# Designing a minibinder against coproporphyrinogen III oxidase

The target is coproporphyrinogen III oxidase, or possibly one domain of it, and the binder is a minibinder of 63 residues. Every structure and binding outcome described here comes from computation, not from experiment.

Target sequence: MALQHEFVFVSNEKKGLDFIGIDWIELCFLYKEEATIDECVVLSDELIVYLLDFTHWIPTYYPAKRAEGFGIHYYGITKIEQQGAVIAEQLLCSLVNMFSLAPETIELTGQFQWGNDNNTDGEYERYVFDRDKLCQDLNSFIRLLCRVKNGEGYILHYGI

Starting binder: PSEADLELIAMKRHHLGTARDILENPEKYQATPEQYEFVRRAYYIIIGKLRALGADTSDAPPF

Co-folded model of the target and the binder:
């Protein structure tokens, strides 16, 4: 089982694809199904959970609520538009710089988890990433954000 | 198949149904030719993904 977050770039050349009579959420899933490999970046749930508070610095749009906000929806669909892409691109560039200083294997300490209701034998979650793969994925995301920053489209985040 | 595989199959069948309804009823959605072709591409991509998961797609009509 792979809990993953998907980020799909939707080009402005697809503008006018909104349909009367279709739920905007359903349309977003059709964009995901149609997307090519070059239009999609997949990040692990562990990475997103570890960084979630920082995503709240990114201006975003929530199609289901038709509302502007900040950050990504963990379980839903979030839209990153041009203004949000400026912030997100800078954030991810900083993260790449930071993670590039790490050893080849990055070990992060996650949240404390209890073993069961009647036991105090809990432990911290451990997240393990390959440094070069992690940075490669973040750079792929940065490339999509640069396209959005330049006015070429937007990004849809599909939560888990 | 695992519970996760069954959920994935069910989700893709839902998306396939959405695409099919649009392709069968483009006037209902006021679909332009460009919108129709986008949905048609998605329809066949979803069928391929369902087949890769071992799901039956024999009842899917051509478009």
């Amino acid at each position: 089982m792979a809990l993953q977050h998907e980020f799909v770039f939707v080009s402005n050349e697809k503008k006018g694809l909104d349909f009367i009579g279709i739920d905007w959420i359903e349309l977003c899933f059709l964009y995901k199904e149609e997307a090519t490999i070059d239009e999609c970046v997949v990040l692990s749930d562990e990475l997103i959970v570890y960084l979630l508070d920082f995503t709240h610095w990114i201006p975003t749009y929530y199609p289901a609520k038709r509302a502007e906000g900040f950050g990504i929806h963990y379980y839903g669909i979030t839209k990153i538009e041009q203004q949000g892409a400026v912030i997100a691109e800078q954030l991810l560039c900083s993260l790449v710089n930071m993670f590039s200083l790490a050893p080849e294997t990055i070990e992060l300490t996650g949240q404390f988890q209890w073993g069961n209701d009647n036991n105090t034998d809990g432990e911290y979650e451990r997240y393990v990433f390959d440094r070069d793969k992690l940075c490669q994925d973040l750079n792929s995301f940065i490339r999509l954000l640069c396209r959005v920053k330049n006015g070429e489209g937007y990004i849809l985040h599909y939560g888990i | 198949p695992s519970e996760a595989d069954l959920e994935l199959i069910a989700m893709k069948r839902h998306h396939l149904g959405t695409a099919r309804d649009i392709l069968e009823n483009p006037e209902k959605y006021q679909a332009t030719p460009e919108q129709y072709e986008f949905v048609r591409r998605a329809y066949y991509i979803i069928i391929g993904k369902l087949r890769a998961l071992g799901a039956d797609t024999s009842d899917a009509p051509p478009f």

The site lies near the target's N-terminus. One helical stretch presents the acidic E26, E33 and E34 alongside F29, L30 and K32. Nearby are the helical residues K14, G16, L17 and F19, and a loop containing I20, G21 and I22.

The starting binder meets this surface with two helices and the loop between them. Helix 1 reaches the target's E26, F29 and E33, the loop rests on target residues F19, G21 and I22, and helix 2 runs from the target's L17 to its E33 and E34. Each round makes one or more swaps in the parent, meaning the best design so far, and is judged against it.

## The inner face of helix 2

Round 1 makes the swap F38L, and predicted affinity decreases. In the parent, the binder's F38 lies against the target's L17, L30, Y31 and E34. The variant has no reliably modelled binding arrangement, so its contacts are unknown. Leucine is hydrophobic but smaller, and it may cover too little of that surface in this design.

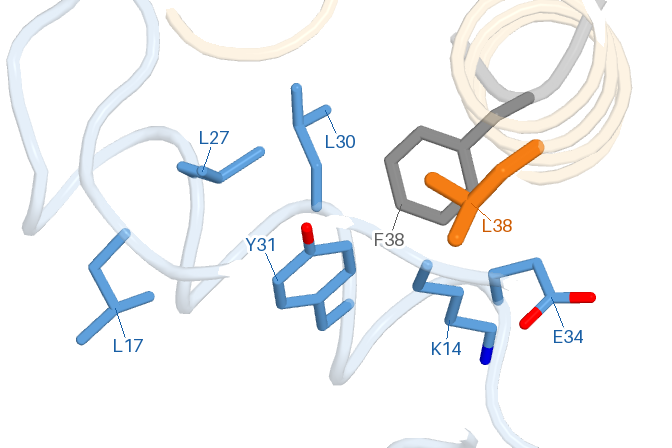
F38L is shown near target residues L17, L30, Y31 and E34, with the old side chain gray, the new one orange and the target's residues blue. Only one of the repeated predictions is pictured each time, with dashes for its possible hydrogen bonds; the text goes by what most predictions agree on, which may be fewer bonds.

Round 2 combines Q30K, F38D and P62R, for a predicted loss. The binder's Q30 only grazes the target's I20, and its P62 has no lasting contact. The model cannot place this variant with confidence. F38D is the natural suspect, since it would put a negative charge beside the target's leucines and E34, but the three swaps cannot be separated.

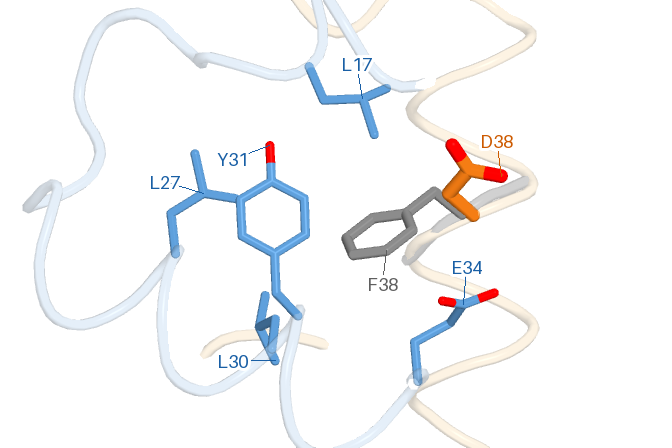
F38D, with the variant laid onto the parent's pose, is shown beside target residues L17, L30, Y31 and E34.

In round 3, Q35M, F38Y and A42P give a design that is predicted to bind worse. The parent's Q35 hydrogen-bonds to the backbone of the target's G16 and D18, which methionine's side chain cannot do. Tyrosine adds a hydroxyl in a largely hydrophobic spot, and proline tends to disrupt a helix, here at a position that lightly touches the target's L30 and E34. With the pose uncertain, any of these could be responsible.

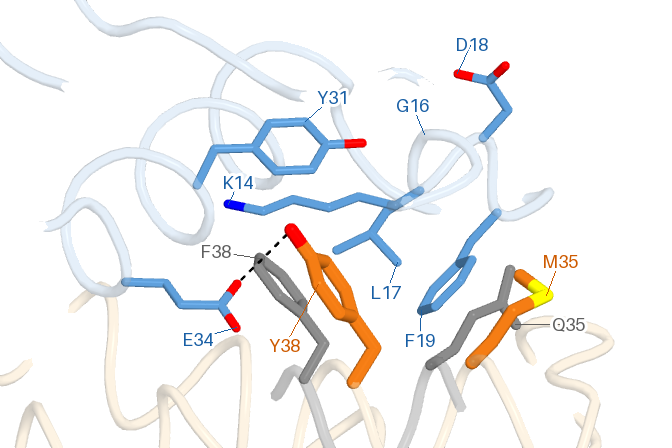
F38Y and Q35M are shown with target residues including G16, L17, D18, F19 and E34.

Round 4 tries I46F alone, which is predicted to diminish binding. The binder's I46 rests against the target's E33, and no dependable pose emerges with phenylalanine there. The rigid ring may be too bulky for the space. The starting design remains the parent.

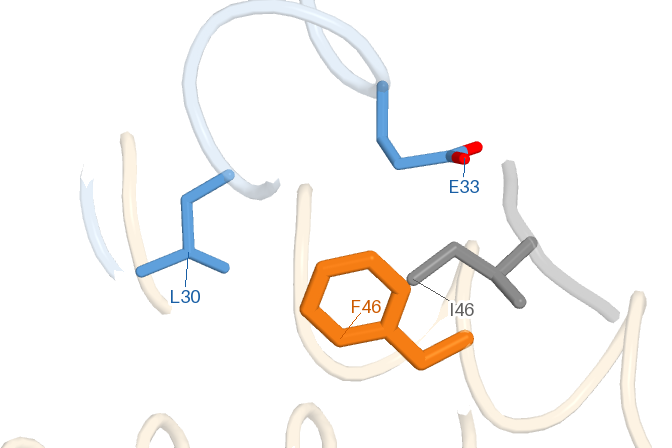
I46F is shown next to target residues L30 and E33.

## The surface around the target's E26 and E33

Round 5 brings in H15R, T18F and A42I, and predicted affinity increases. Binder position 15 keeps its packing on the target's F29 and turns a hydrogen bond with E33 into a salt bridge, despite sitting near the target's positive K32. At binder position 18, phenylalanine gives up threonine's hydrogen bond to the target's E26 but spreads across I22, E26 and L30. The binder's I42 presses on the target's L30 and E34, which alanine hardly reached.

Some packing disappears, including that between the binder's F38 and the target's L30. Better charge pairing and fuller hydrophobic coverage plausibly outweigh this, though no single swap can take the credit. All three pass into the new parent.

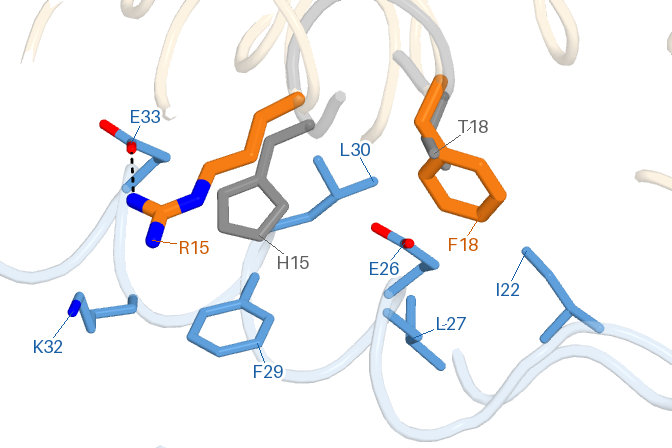
H15R and T18F are shown against target residues I22, E26, F29, L30, K32 and E33.

With F18R in round 6, the design is predicted to bind worse. Arginine forms a salt bridge with the target's E26 but leaves the target's I22 and L30, and the binder's H14 loses its hydrogen bond to E26. Covering the hydrophobic surface here seems to be worth more than pairing with the nearby acid, so F18 stays.

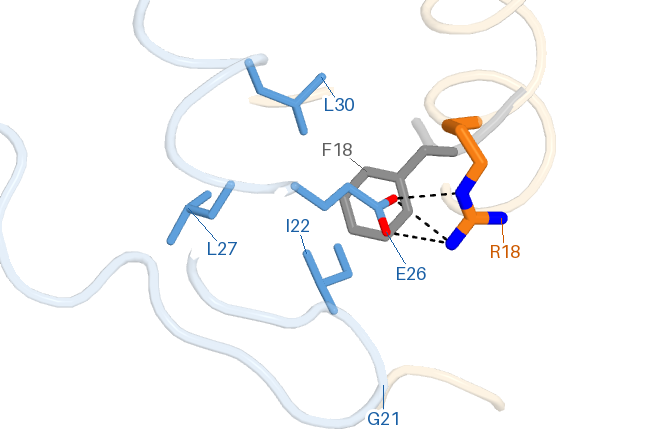
F18R is shown near target residues I22, E26 and L30.

Round 7 introduces A4E, D21R and I45K, and the result is a large predicted gain. Neither A4 nor D21 of the binder had a lasting contact. Now E4 touches the target's M1, and R21 forms a salt bridge with the target's E26. The binder's K45 keeps the packing that isoleucine had on the target's E34 and adds a hydrogen bond to its backbone.

Elsewhere, the binder's F38 picks up the target's K14, while the binder's H14, F18 and R41 lose contacts with the target's E26, I22 and E34, respectively. Adding positive charge opposite an acidic surface is a likely reason for the gain, although the swaps are not tested singly. The parent now carries all three.

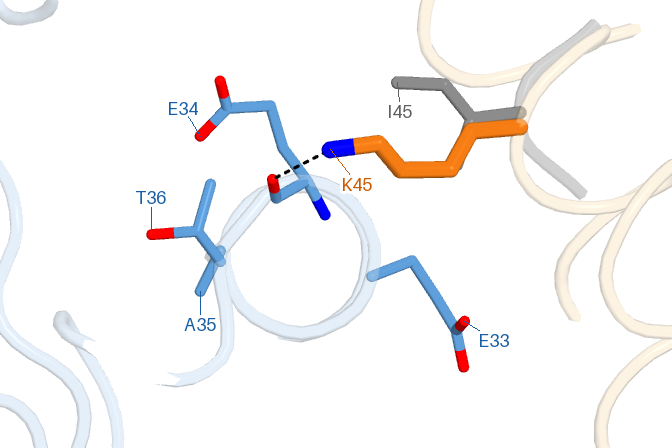
I45K is shown beside target residues E33, E34, A35 and T36.

## The binder's loop and the start of helix 2

Round 8 tests Y29F, and predicted affinity is essentially unchanged. The binder's Y29 lies on the target's G21 and I22, whereas phenylalanine only brushes F19, G21 and I22. The binder's I22 gains a contact with the target's F19, and its F38 loses the target's K14. The hydroxyl appears to contribute little overall, and the parent keeps its tyrosine.

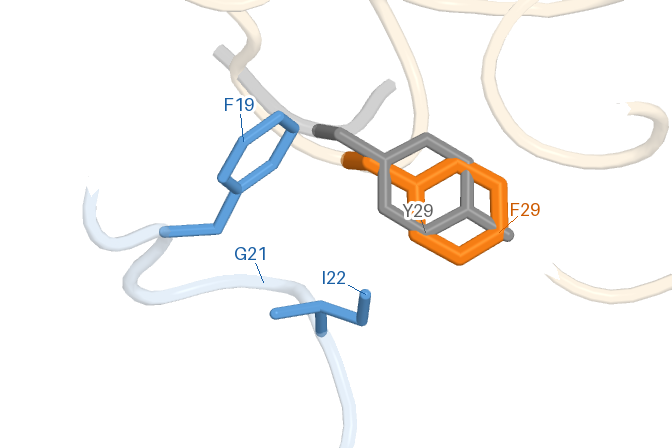
Y29F is shown with target residues F19, G21 and I22.

Round 9 returns to F38L, which this time is predicted to boost binding. Leucine holds on to the target's K14 and L17 and lets go of Y31 and E34. The binder's Y29 gains a backbone-to-backbone hydrogen bond with the target's G21, and its I22 and A31 settle onto the target's I20, while its Q35 leaves the target's F19.

The same swap gave a predicted loss in round 1, so context matters. With the binder's I42 now covering the target's L30 and E34, the large ring may be dispensable, and a smaller side chain may let the neighbouring loop sit closer. L38 is carried forward.

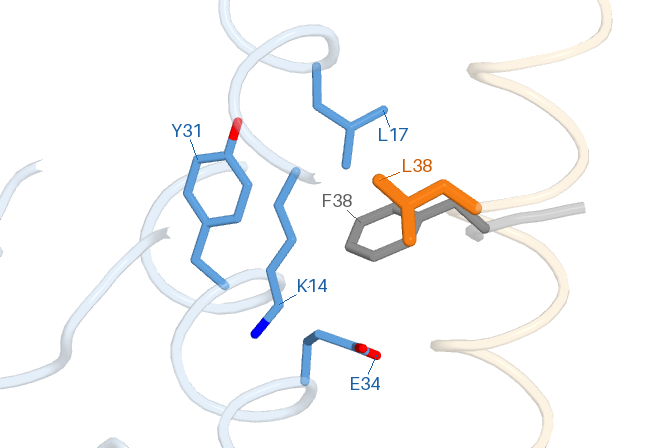
F38L is shown near target residues K14, L17, Y31 and E34.

## Contacts along the acidic helix

In round 10, E7R, F18T and P62R together produce a predicted loss. The binder's E7 only skimmed the target's M1, and neither new arginine finds a steady partner. T18 hydrogen-bonds to the target's E26 and still touches E26 and L30, so the contacts alone do not explain the result. Threonine may simply bury less surface than phenylalanine, which would fit round 6.

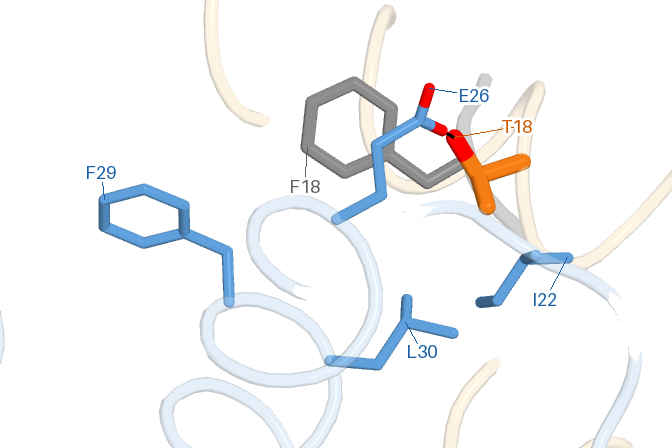
F18T is shown against target residues I22, E26, F29 and L30.

Round 11 makes E7H, R15E and R21N, and predicted affinity decreases sharply. The binder's H7 merely grazes the target's L3. Its E15 forms a salt bridge with the target's K32 but brings a negative charge close to E33, and its N21 gives up arginine's salt bridge to the target's E26. The pose shifts, pulling the binder's F18 off the target's L30 and its I22 and A31 off the target's I20. Pairing with the lysine appears to be poor compensation for abandoning the glutamates.

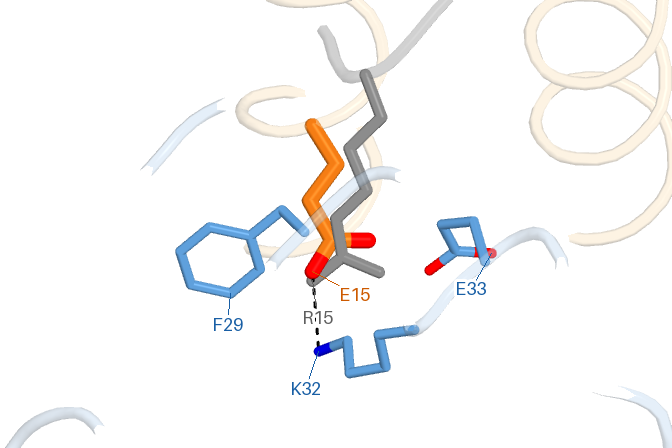
R15E is shown among target residues F29, K32 and E33.

The single swap K45E in round 12 is predicted to bind far worse. In the current parent, the binder's K45 packs on the target's E34, hydrogen-bonds to its backbone and forms a salt bridge with it. The variant yields no trustworthy pose. Glutamate can make neither of those polar bonds and would probably be repelled by E34, which supports a positive charge at this position.

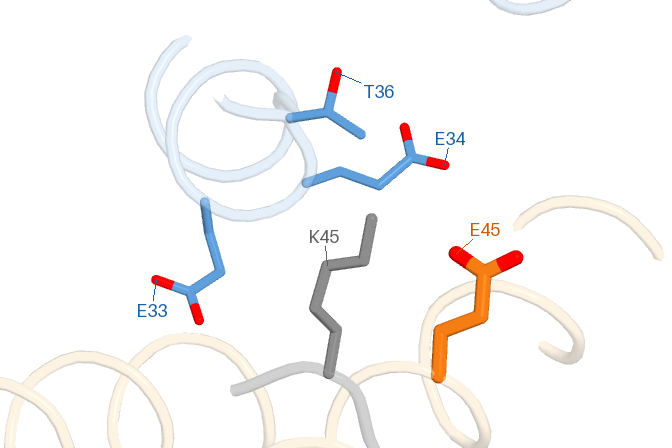
K45E is shown next to target residues E33, E34 and T36.

## Packing from the target's L17 to its E33

Round 13 combines K12R, L38G and V39M, with a large predicted loss. The binder's R12 preserves lysine's salt bridge to the target's E33. G38 has no side chain to offer the target's K14 and L17, and M39 reaches the target's L30 in place of valine's contact with L17. The salt bridge from the binder's R21 to the target's E26 also goes, as does the backbone bond from the binder's Y29 to the target's G21. A few new contacts form, but uncovering the target's L17 may unsettle the wider interface.

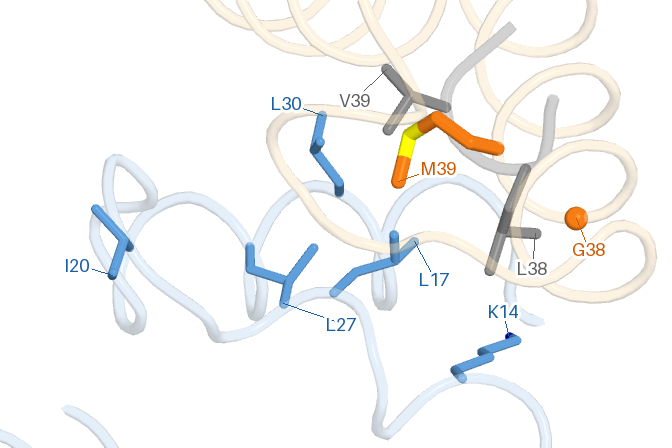
V39M and L38G are shown with target residues K14, L17, I20, L27 and L30.

Round 14 tries I46R, which is predicted to diminish binding greatly. The binder's I46 packs on the target's E33, so arginine might look like a natural partner, yet the model finds no convincing placement. That glutamate already pairs with the binder's K12, R15 and K49, and another long, positive side chain may crowd them. Together with round 4, this suggests that position 46 has little room to spare.

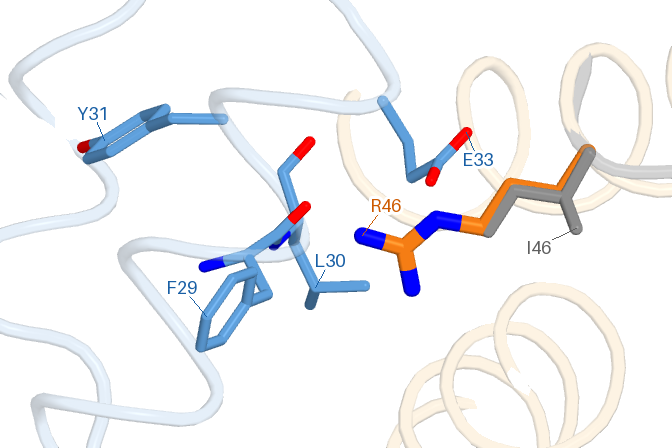
I46R, with the variant laid onto the parent's pose, is shown near target residues F29, L30, Y31 and E33.

For R21I, L38G and K45R in round 15, predicted affinity decreases steeply. Isoleucine cannot keep the salt bridge to the target's E26, and glycine again removes the side chain facing the target's K14 and L17. K45R retains the positive charge opposite the target's E34, but with these companions and an unresolved pose, its own effect is unknown.

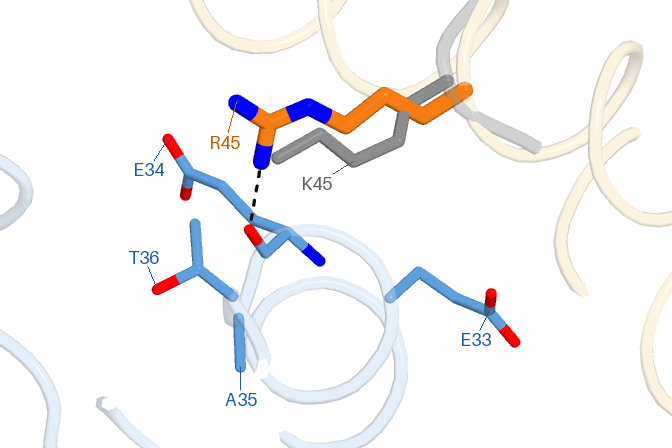
K45R is shown beside target residues E33, E34, A35 and T36.

Round 16 applies F18M, I22M and V39N, and the design is predicted to bind much worse. In the parent, the binder's F18 covers the target's E26 and L30, its I22 meets the target's I20 and I22, and its V39 touches the target's L17. The variant's pose is too uncertain to interpret. Flexible methionines may fit less snugly, and a polar asparagine would be a poor neighbour for leucine.

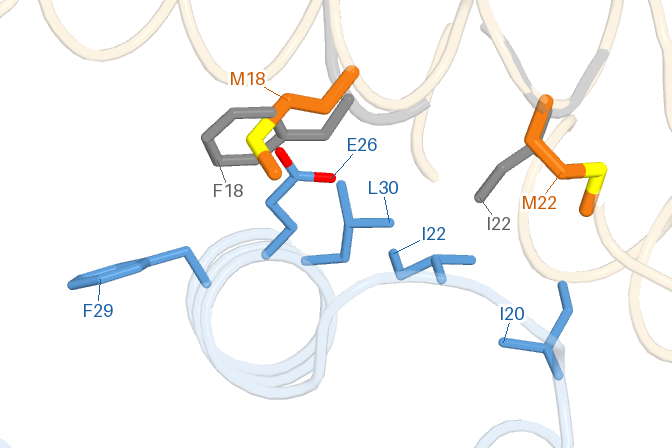
F18M and I22M, with the variant laid onto the parent's pose, are shown against target residues I20, I22, E26, F29 and L30.

V39Y, alone in round 17, brings a large predicted loss. The binder's compact V39 sits against the target's L17, and with tyrosine no reliable complex is modelled. The ring and its hydroxyl probably do not fit there. Methionine and asparagine also appeared in designs with predicted losses, although alongside other swaps.

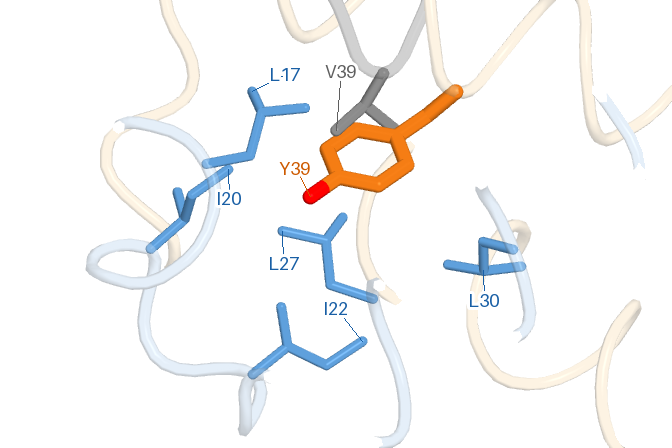
V39Y is shown among target residues L17, I20, I22, L27 and L30.

## Helix 1 and the loop-to-loop contact

Round 18 makes E7V, R15W and Y29L, and predicted affinity decreases markedly. The binder's E7 has little contact to lose. Tryptophan at position 15 cannot form arginine's salt bridge with the target's E33, and leucine at 29 replaces the flat ring lying on the target's G21 and I22. Either could matter, but the model offers no firm pose to decide between them.

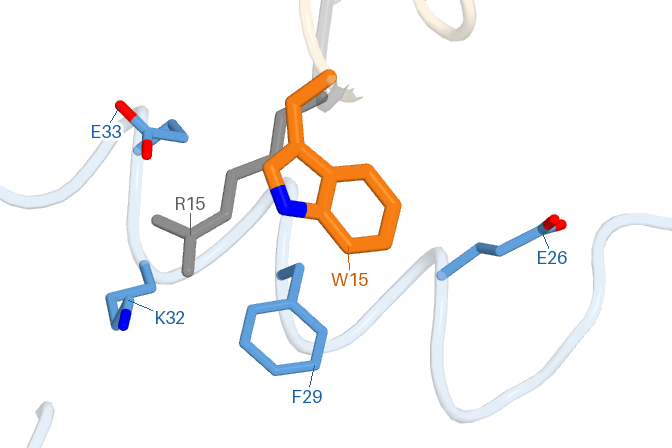
R15W is shown near target residues E26, F29, K32 and E33.

In round 19, E7F, Y29N and I46L are predicted to diminish binding substantially. The binder's F7 packs on the target's M1, and its L46 keeps isoleucine's contact with the target's E33. Its N29, however, only brushes the target's F19, I20 and G21, without the backbone hydrogen bond. The binder's A31 and V39 also lose the target's I20 and L17. The contacts point to the missing aromatic ring, though the other swaps may contribute.

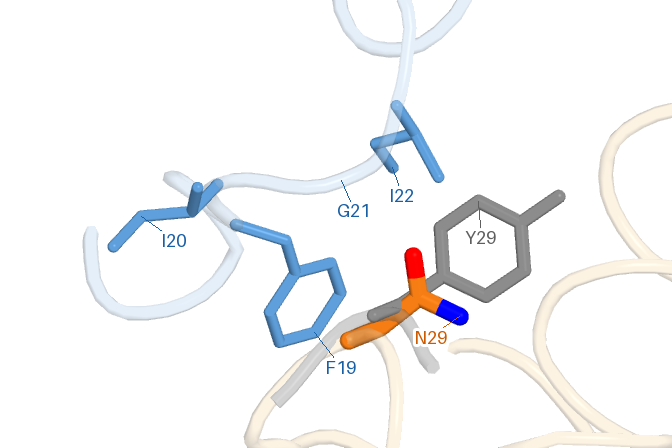
Y29N is shown with target residues F19, I20, G21 and I22.

## The whole interface

The best design overall is the one from round 9, carrying A4E, H15R, T18F, D21R, F38L, A42I and I45K. It is predicted to bind far better than the starting design, and its interface is modelled with confidence.

Final binder: PSEEDLELIAMKRHRLGFARRILENPEKYQATPEQYELVRRIYYKIIGKLRALGADTSDAPPF

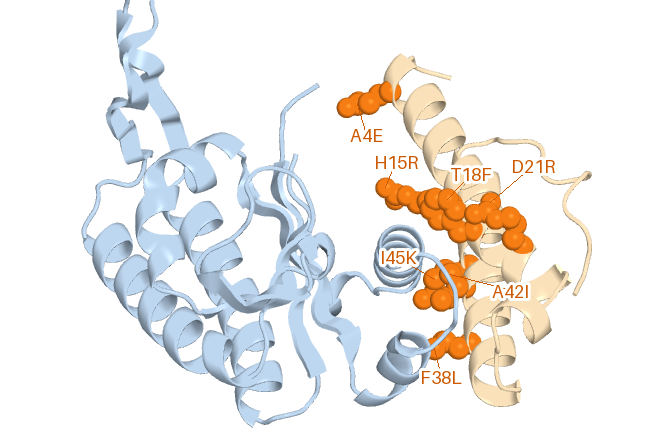
The final complex is shown with the target pale blue, the binder pale orange and the side chains that differ from the start as orange spheres.

The predictions favor positive side chains facing the target's glutamates. The binder's R21 pairs with the target's E26, its K12, R15 and K49 with E33, and its K45 with E34. Acidic residues at binder positions 15 and 45 are best avoided, with the clearest evidence at 45.

Among these charges, the predictions favor hydrophobic side chains of suitable size. The binder's F18 and I42 cover the target's L30, its L38 and V39 cover L17, and its I46 rests on E33. Arginine is disfavored at binder positions 18 and 46 despite the nearby acids, as are aromatic rings at 39 and 46. Leucine is preferred at 38 only in the remodelled interface, and glycine there appears only in designs with large predicted losses.

At the target's I20, G21 and I22, the favored arrangement is an aromatic residue at binder position 29, either tyrosine or phenylalanine, with the binder's I22 and A31 packed close by and its Q35 bonded to the backbone of the target's G16.